Target, an SMI1/KNR4 family protein from Bacillota: MFEDLDKFIAENPEEVLVTGGWTDDKVSELEKQLGIAFREEVKIFMRKYGVLMGYGVEIAACGRNGYSRFVEATLRFRKNGLEKKYIVIEGDGELAYCLNNETGEIVNWGLDNLEVYPEAGSLESFVLAQLEEGKMNW

Starting binder, a nanobody (VHH), numbered sequentially along the chain: QVQLQESGGGLVQPGGSLRLSCAASGSLSDFAELGWYRQAPGKQRELVAAIWFSGVPHYADSVKGRFTISRDNAKNTVYLQMNSLKPEDTAVYYCTATDIDTLEKYWGQGTQVTVSS

Predicted complex (target, then binder):
Amino acid sequence: MFEDLDKFIAENPEEVLVTGGWTDDKVSELEKQLGIAFREEVKIFMRKYGVLMGYGVEIAACGRNGYSRFVEATLRFRKNGLEKKYIVIEGDGELAYCLNNETGEIVNWGLDNLEVYPEAGSLESFVLAQLEEGKMNW
Amino acid sequence: QVQLQESGGGLVQPGGSLRLSCAASGSLSDFAELGWYRQAPGKQRELVAAIWFSGVPHYADSVKGRFTISRDNAKNTVYLQMNSLKPEDTAVYYCTATDIDTLEKYWGQGTQVTVSS
Repeated sequence: MFEDLDKFIAENPEEVLVTGGWTDDKVSELEKQLGIAFREEVKIFMRKYGVLMGYGVEIAACGRNGYSRFVEATLRFRKNGLEKKYIVIEGDGELAYCLNNETGEIVNWGLDNLEVYPEAGSLESFVLAQLEEGKMNW
Repeated sequence: QVQLQESGGGLVQPGGSLRLSCAASGSLSDFAELGWYRQAPGKQRELVAAIWFSGVPHYADSVKGRFTISRDNAKNTVYLQMNSLKPEDTAVYYCTATDIDTLEKYWGQGTQVTVSS
């Protein structure tokens, strides 16, 4: 899982940071904080990459200190009406890119209209597309 | 909490040089990115230079060839060498650091650089 993303990271070692290497105990703690069981690809992303940063992409899935922007952002957007099945993986104060924890698809959701729009078919394709676009414009 | 302390700002003539320093309260290995931003009166804050975790630098087009970012891990200090200064370089310069675990960006208090035409 994540073979194409792994290749991209290996080809760009000076520009893409991954902290990597989490235990199942830390991932389980984050599931408890959100009150949902994560899809396998979410758990693997957290364990394998942790924090991924490069070419303007910033994804803090799970830091070494146990901080997760996924958890922080998801809880914040839930207060504004985001459904519990969604995990926010990236966003700003008004727009969230979310994984649908039931389907694995990536959607966007905004505070301006509170509607869900398709974004990508998978977590890997979303992250890779963001990195490739960032690299092209670097 | 990360503390960043800038020094080295001041008044300089056009064509002159200044070296800014930024002392960090912790290890530079705790940061994914270290950098310098600036804000001129009436303008938005803009990136000047950054140095990546790998040591790779990045520069705004307006300063390429004139400014050099560097770091000294033993001293937990980031430097900005500014050569061939122009009046448009006049701004408050802020040191920044991005936490490797949270990706939160921390800011210094700023140091004034004034290039008198």

Every structure and effect described here is a computed prediction, not a measurement.

## Variant 1: S54R+D101K+L103I

Binder S54 (CDR2) hydrogen-bonds to the backbone of target E14. In CDR3, D101 forms a salt bridge and a hydrogen bond with target R64, while L103 lies against target V51, M53, E58 and A60 and hydrogen-bonds through its backbone to R69. With these mutations, predicted binding suffers badly, and no reliable pose emerges. Lysine facing R64 would turn attraction into repulsion, though any of the three could contribute.

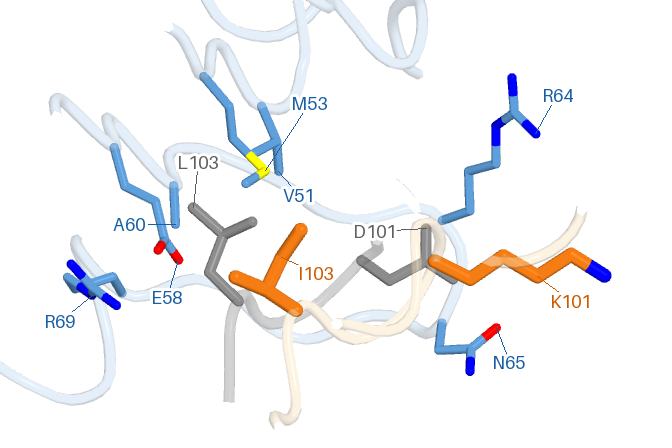
L103I and D101K near target M53, R64 and R69, with old side chains gray, new ones orange and target residues blue. These views use one predicted model apiece and draw its polar contacts as dashes; the text goes by what most predictions agree on, which may be fewer bonds.

## Variant 2: S54M+T102D

S54 holds the target's E14 backbone, and T102 (CDR3) rests on target Y67, with a backbone hydrogen bond to R69. The binder is predicted to bind far less tightly, and its placement is uncertain. Methionine lacks serine's hydroxyl, and aspartate may be a poor neighbor for an aromatic ring.

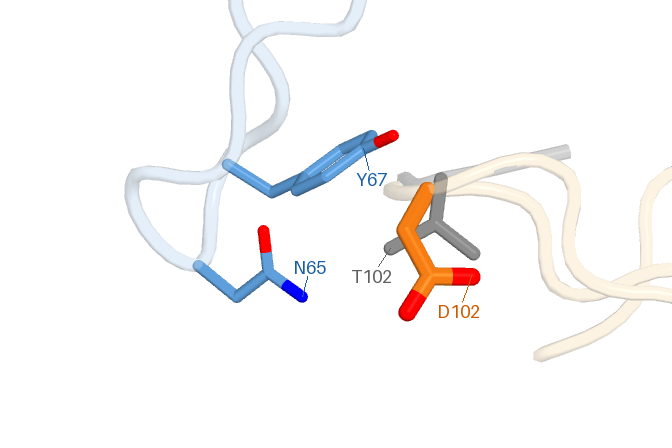
T102D beside target N65 and Y67.

## Variant 3: A32L+V56K

A32 (CDR1) only grazes target L17 and M53, and V56 (CDR2) leans on target E14. Set against the parent, this variant has far inferior predicted binding and no dependable pose. Lysine might seem to suit a glutamate neighbor, but either it or the bulkier leucine may fit poorly.

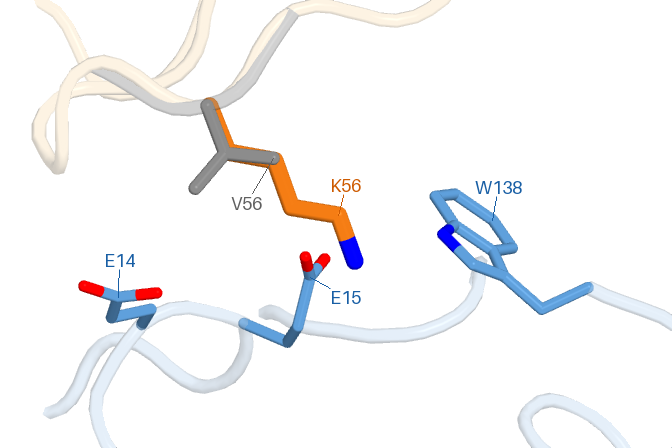
V56K near target E14, E15 and W138, with the variant laid onto the parent's pose.

## Variant 4: A32W+L103I

A32 sits at the edge of target L17 and M53, while L103 covers the target's strands around V51 and A60. Predicted engagement is sharply reduced, leaving the pose unresolved. Tryptophan may be too large, and isoleucine, which branches closer to the backbone, may not fit where leucine does.

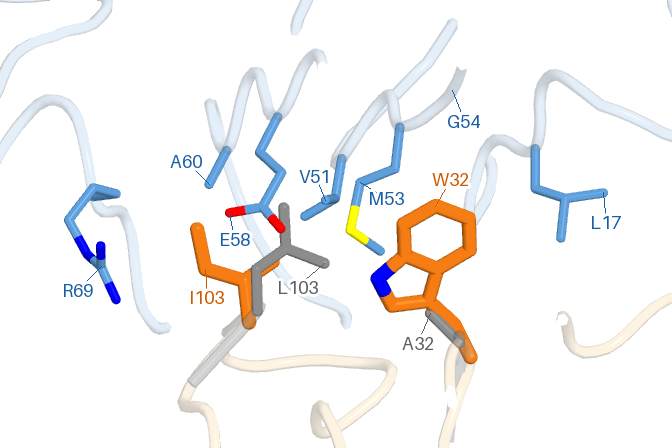
L103I and A32W with target L17, V51, M53 and A60.

## Variant 5: A32F+D101S

A32 makes little contact, whereas D101 pairs with target R64. Predicted binding drops steeply, with no trustworthy model of the complex. Serine cannot form the salt bridge, and phenylalanine may add crowding.

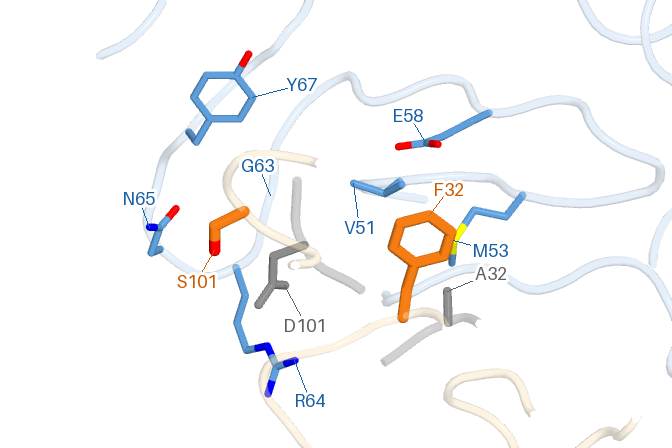
D101S and A32F with target M53, R64 and N65.

## Variant 6: A32F+S54H

Both mutations put rings in place of small residues, A32 near target M53 and S54 against target E14. The binder is expected to bind less tightly, and again has no clear pose. The loss is milder than in variant 5, which shares A32F, suggesting that S54H costs less than D101S.

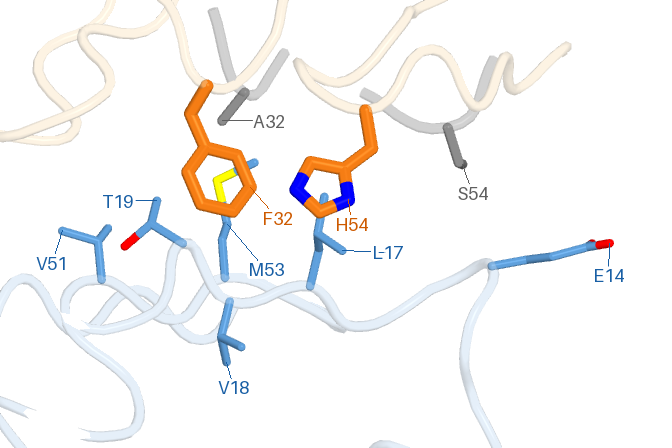
A32F and S54H with target E14, L17 and M53.

## Variant 7: V56L+T98K

V56 touches target E14, and T98 (CDR3) touches target M53. Compared with the parent, predicted binding is superior, and this variant becomes the new parent.

K98 forms a salt bridge with target E58, and L56 lies against target E15. Binder A32 now packs on target M53, and binder F53 adds target E14 and E15. Lysine's long reach to an acidic partner is a plausible source of the gain, but the two mutations are not separated.

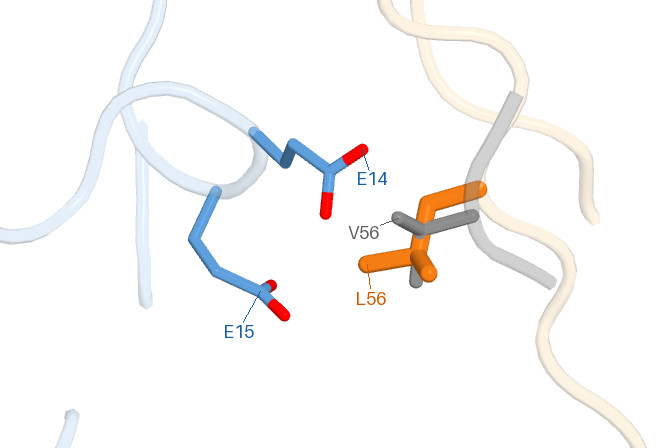
V56L beside target E14 and E15.

## Variant 8: F53S+S54L+I100V

F53 (CDR2) spans the target loop from E14 to L17, S54 bonds to that loop's backbone, and I100 (CDR3) contacts target L17 and T19. Predicted engagement falls far below the parent's, and the binder cannot be placed reliably. Losing a ring, a hydroxyl and a methyl group together probably loosens its hold on the loop.

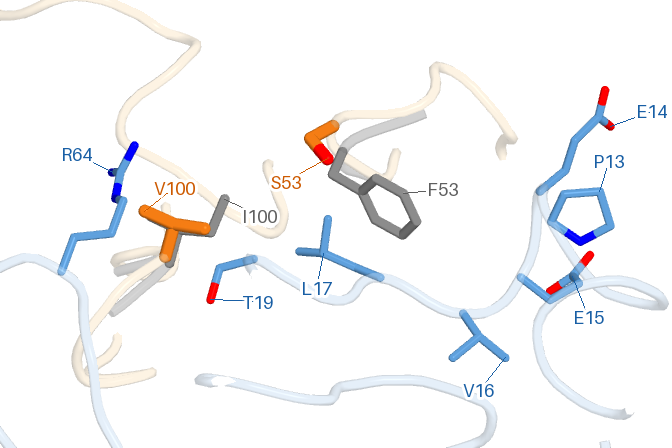
F53S and I100V with target E14, V16, L17 and T19.

## Variant 9: A32M+T102M

In the parent, A32 rests on target M53 and T102 on target Y67. Predicted binding suffers heavily, and no convincing pose is found. Methionine is flexible, but may still be too long for one or both sites.

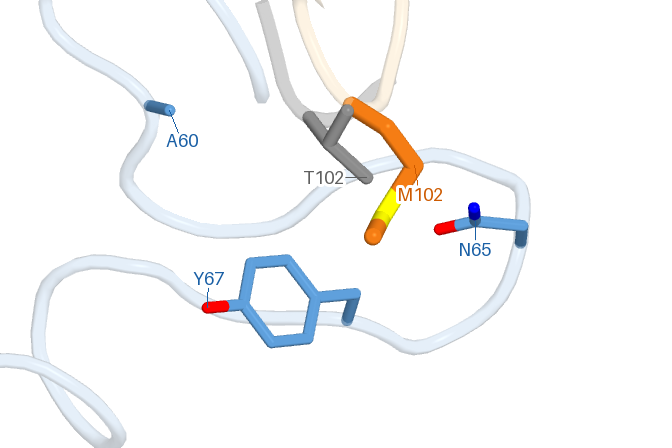
T102M near target A60, N65 and Y67.

## Variant 10: F53W+T102S

F53 covers target E14 through L17, and T102 contacts target Y67 and R69. The binder is predicted to bind about as tightly as the parent, which is retained.

W53 keeps the loop contacts and also reaches target M53, while S102 preserves threonine's contacts. Both substitutions seem tolerated, although a gain from one could mask a loss from the other.

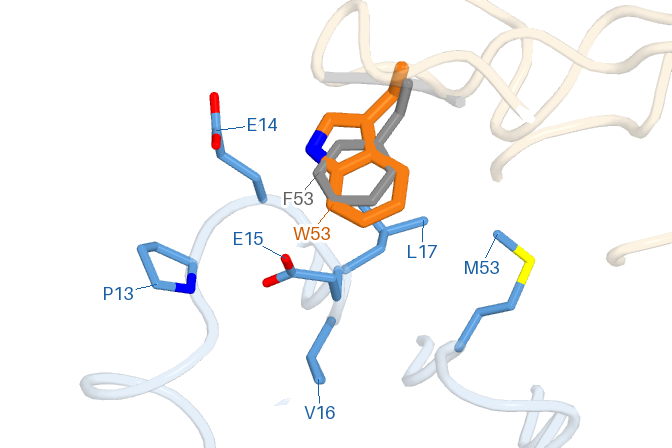
F53W with target E14, E15, V16, L17 and M53.

## Variant 11: W52L+D101E

W52 (CDR2) lies against target M53 and W138. D101 contacts target G63, R64 and N65, with its salt bridge to R64. This variant's predicted binding surpasses the parent's, and both mutations are carried forward.

E101 keeps the salt bridge and the hydrogen bond to the R64 backbone, while L52 merely brushes target E14 and E15. Binder K98 gains packing against target E58, and I100 loses target T19. A longer acid or a smaller residue at 52 may let the loops settle better, but the contacts do not clearly explain the gain.

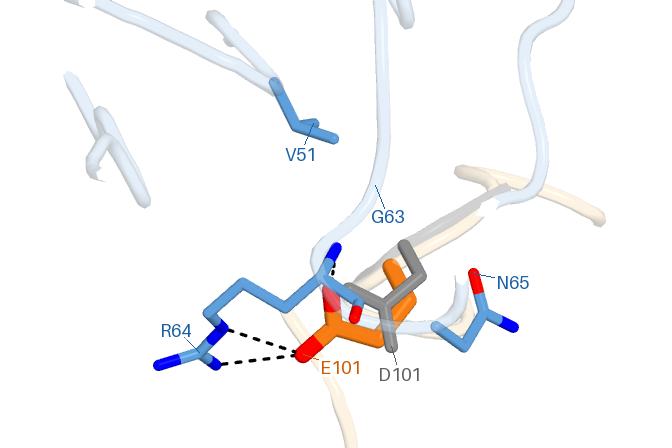
D101E with target G63, R64 and N65.

## Variant 12: S54K+L56Y

S54 hydrogen-bonds to the target's E14 backbone, and L56 sits against target E15. Predicted engagement is reduced, so the parent stays.

Y56 touches both glutamates, but K54 loses the hydrogen bond and only skims target P13. Binder F53 loses target E15, and L103 loses its backbone bond to target R69. Serine's short hydroxyl may matter more here than a charge complementary to the acidic loop.

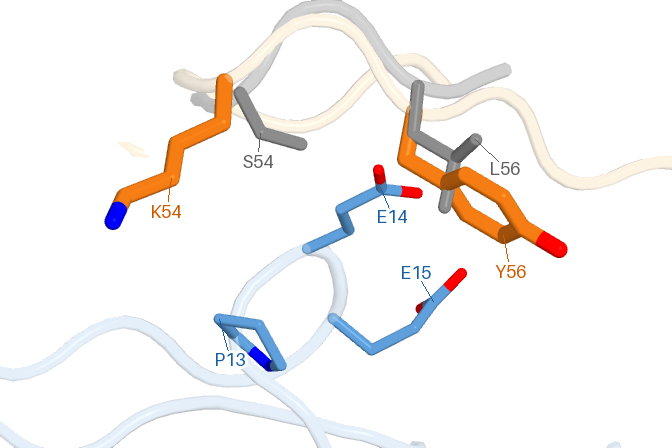
L56Y and S54K with target P13, E14 and E15.

## Variant 13: E33D+L103R+E104Y

E33 (CDR1) has marginal contact with target M53, L103 occupies the patch around target V51 and A60, and E104 (CDR3) forms a salt bridge with target R69. Predicted binding deteriorates greatly, and the pose is indeterminate. Arginine would bring charge into a largely nonpolar patch near R69, a likely penalty, though the other mutations may share the blame.

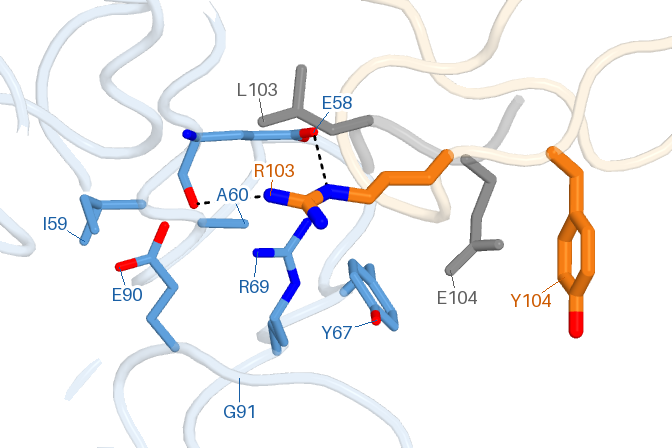
L103R and E104Y with target E58, A60, Y67 and R69.

## Variant 14: H58W+T102Y

H58 (CDR2) contacts target W138, and T102 contacts target Y67 and R69. The binder is expected to bind much less tightly than the parent.

W58 still meets W138, and binder K98 gains target M53. Y102 keeps Y67 and hydrogen-bonds to target N65, but its backbone bond to R69 disappears, as does binder E101's packing on N65. The large ring may displace CDR3, although H58W could also contribute.

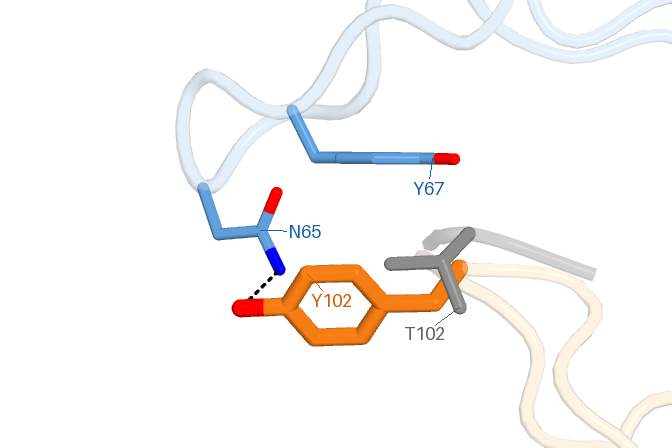
T102Y beside target N65 and Y67.

## Variant 15: F53W+L56V+E104Q

F53 lies along target E14 to L17, L56 touches target E15, and E104 pairs with target R69. Against the parent, predicted binding is superior, making this the new parent.

W53 extends to target M53, V56 returns to target E14, and binder L52 now packs on target E15. Q104 gives up the salt bridge and hardly reaches R69, so that charge pair appears dispensable. The broader ring may help, but F53W brings no net gain in variant 10, and no mutation can be credited alone.

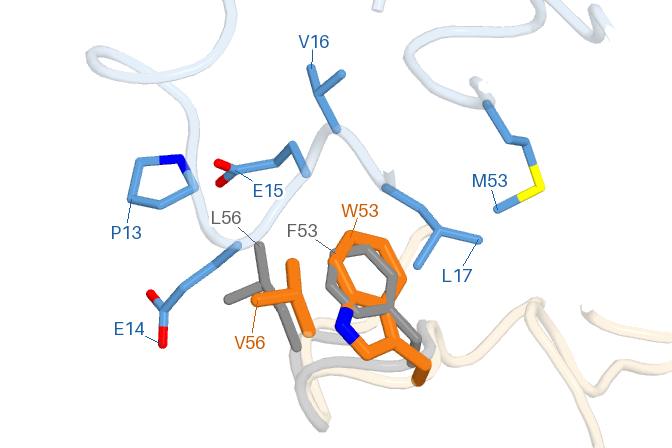
F53W and L56V with target E14, E15, L17 and M53.

## Variant 16: E33M+E101D+T102Y

E33 grazes target M53, E101 engages target R64 and N65, and T102 contacts target Y67 and R69. Predicted engagement is greatly reduced, and the parent stands.

M33 remains peripheral. D101 keeps the salt bridge but loses N65 and the bond to the R64 backbone, and binder L103 loses target A60. As in variant 14, Y102 bonds to target N65 and loses R69. Since aspartate serves in earlier parents, tyrosine is the stronger suspect.

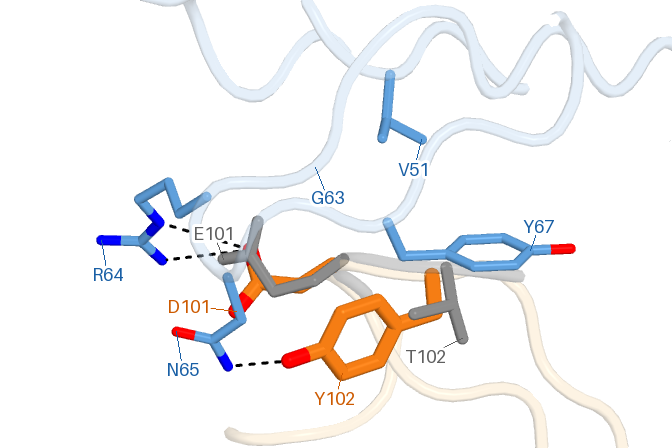
E101D and T102Y with target R64, N65 and Y67.

## Final design

Variant 15 is the best overall: QVQLQESGGGLVQPGGSLRLSCAASGSLSDFAELGWYRQAPGKQRELVAAILWSGVPHYADSVKGRFTISRDNAKNTVYLQMNSLKPEDTAVYYCTAKDIETLQKYWGQGTQVTVSS

It carries W52L+F53W+T98K+D101E+E104Q, with position 56 back to its original valine. Its predicted binding is far better than the starting design's, and its interface is modelled with confidence.

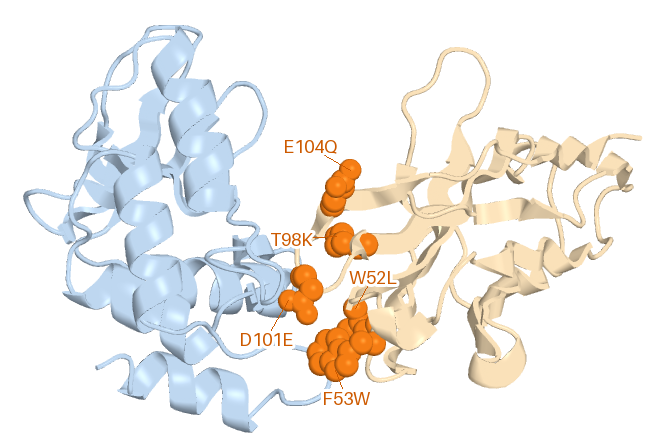
The final complex, with the target pale blue, the binder pale orange and side chains that differ from the start as orange spheres.

## What the target wants

In CDR3, the predictions favor lysine at 98 facing target E58, and an acid at 101 facing target R64, with glutamate in the best design. They favor leucine at 103 on the target's V51, M53 and A60 patch, and a small threonine or serine at 102 against target Y67. The backbones of both 102 and 103 bond to target R69. I100 covers target L17, and 104 need not be charged.

In CDR2, they favor an aromatic at 53 across target E14 to L17, serine at 54 for the E14 backbone, and valine or leucine at 56. Leucine suffices at 52, and H58 rests on target W138. In CDR1, they favor alanine at 32 beside target M53.

The changes to avoid are larger residues at 32, 54 or 102, loss of the acid at 101, and isoleucine or arginine at 103. Every variant with one of these is predicted to bind less well, but mutations always come in combination, so each position's role remains an inference.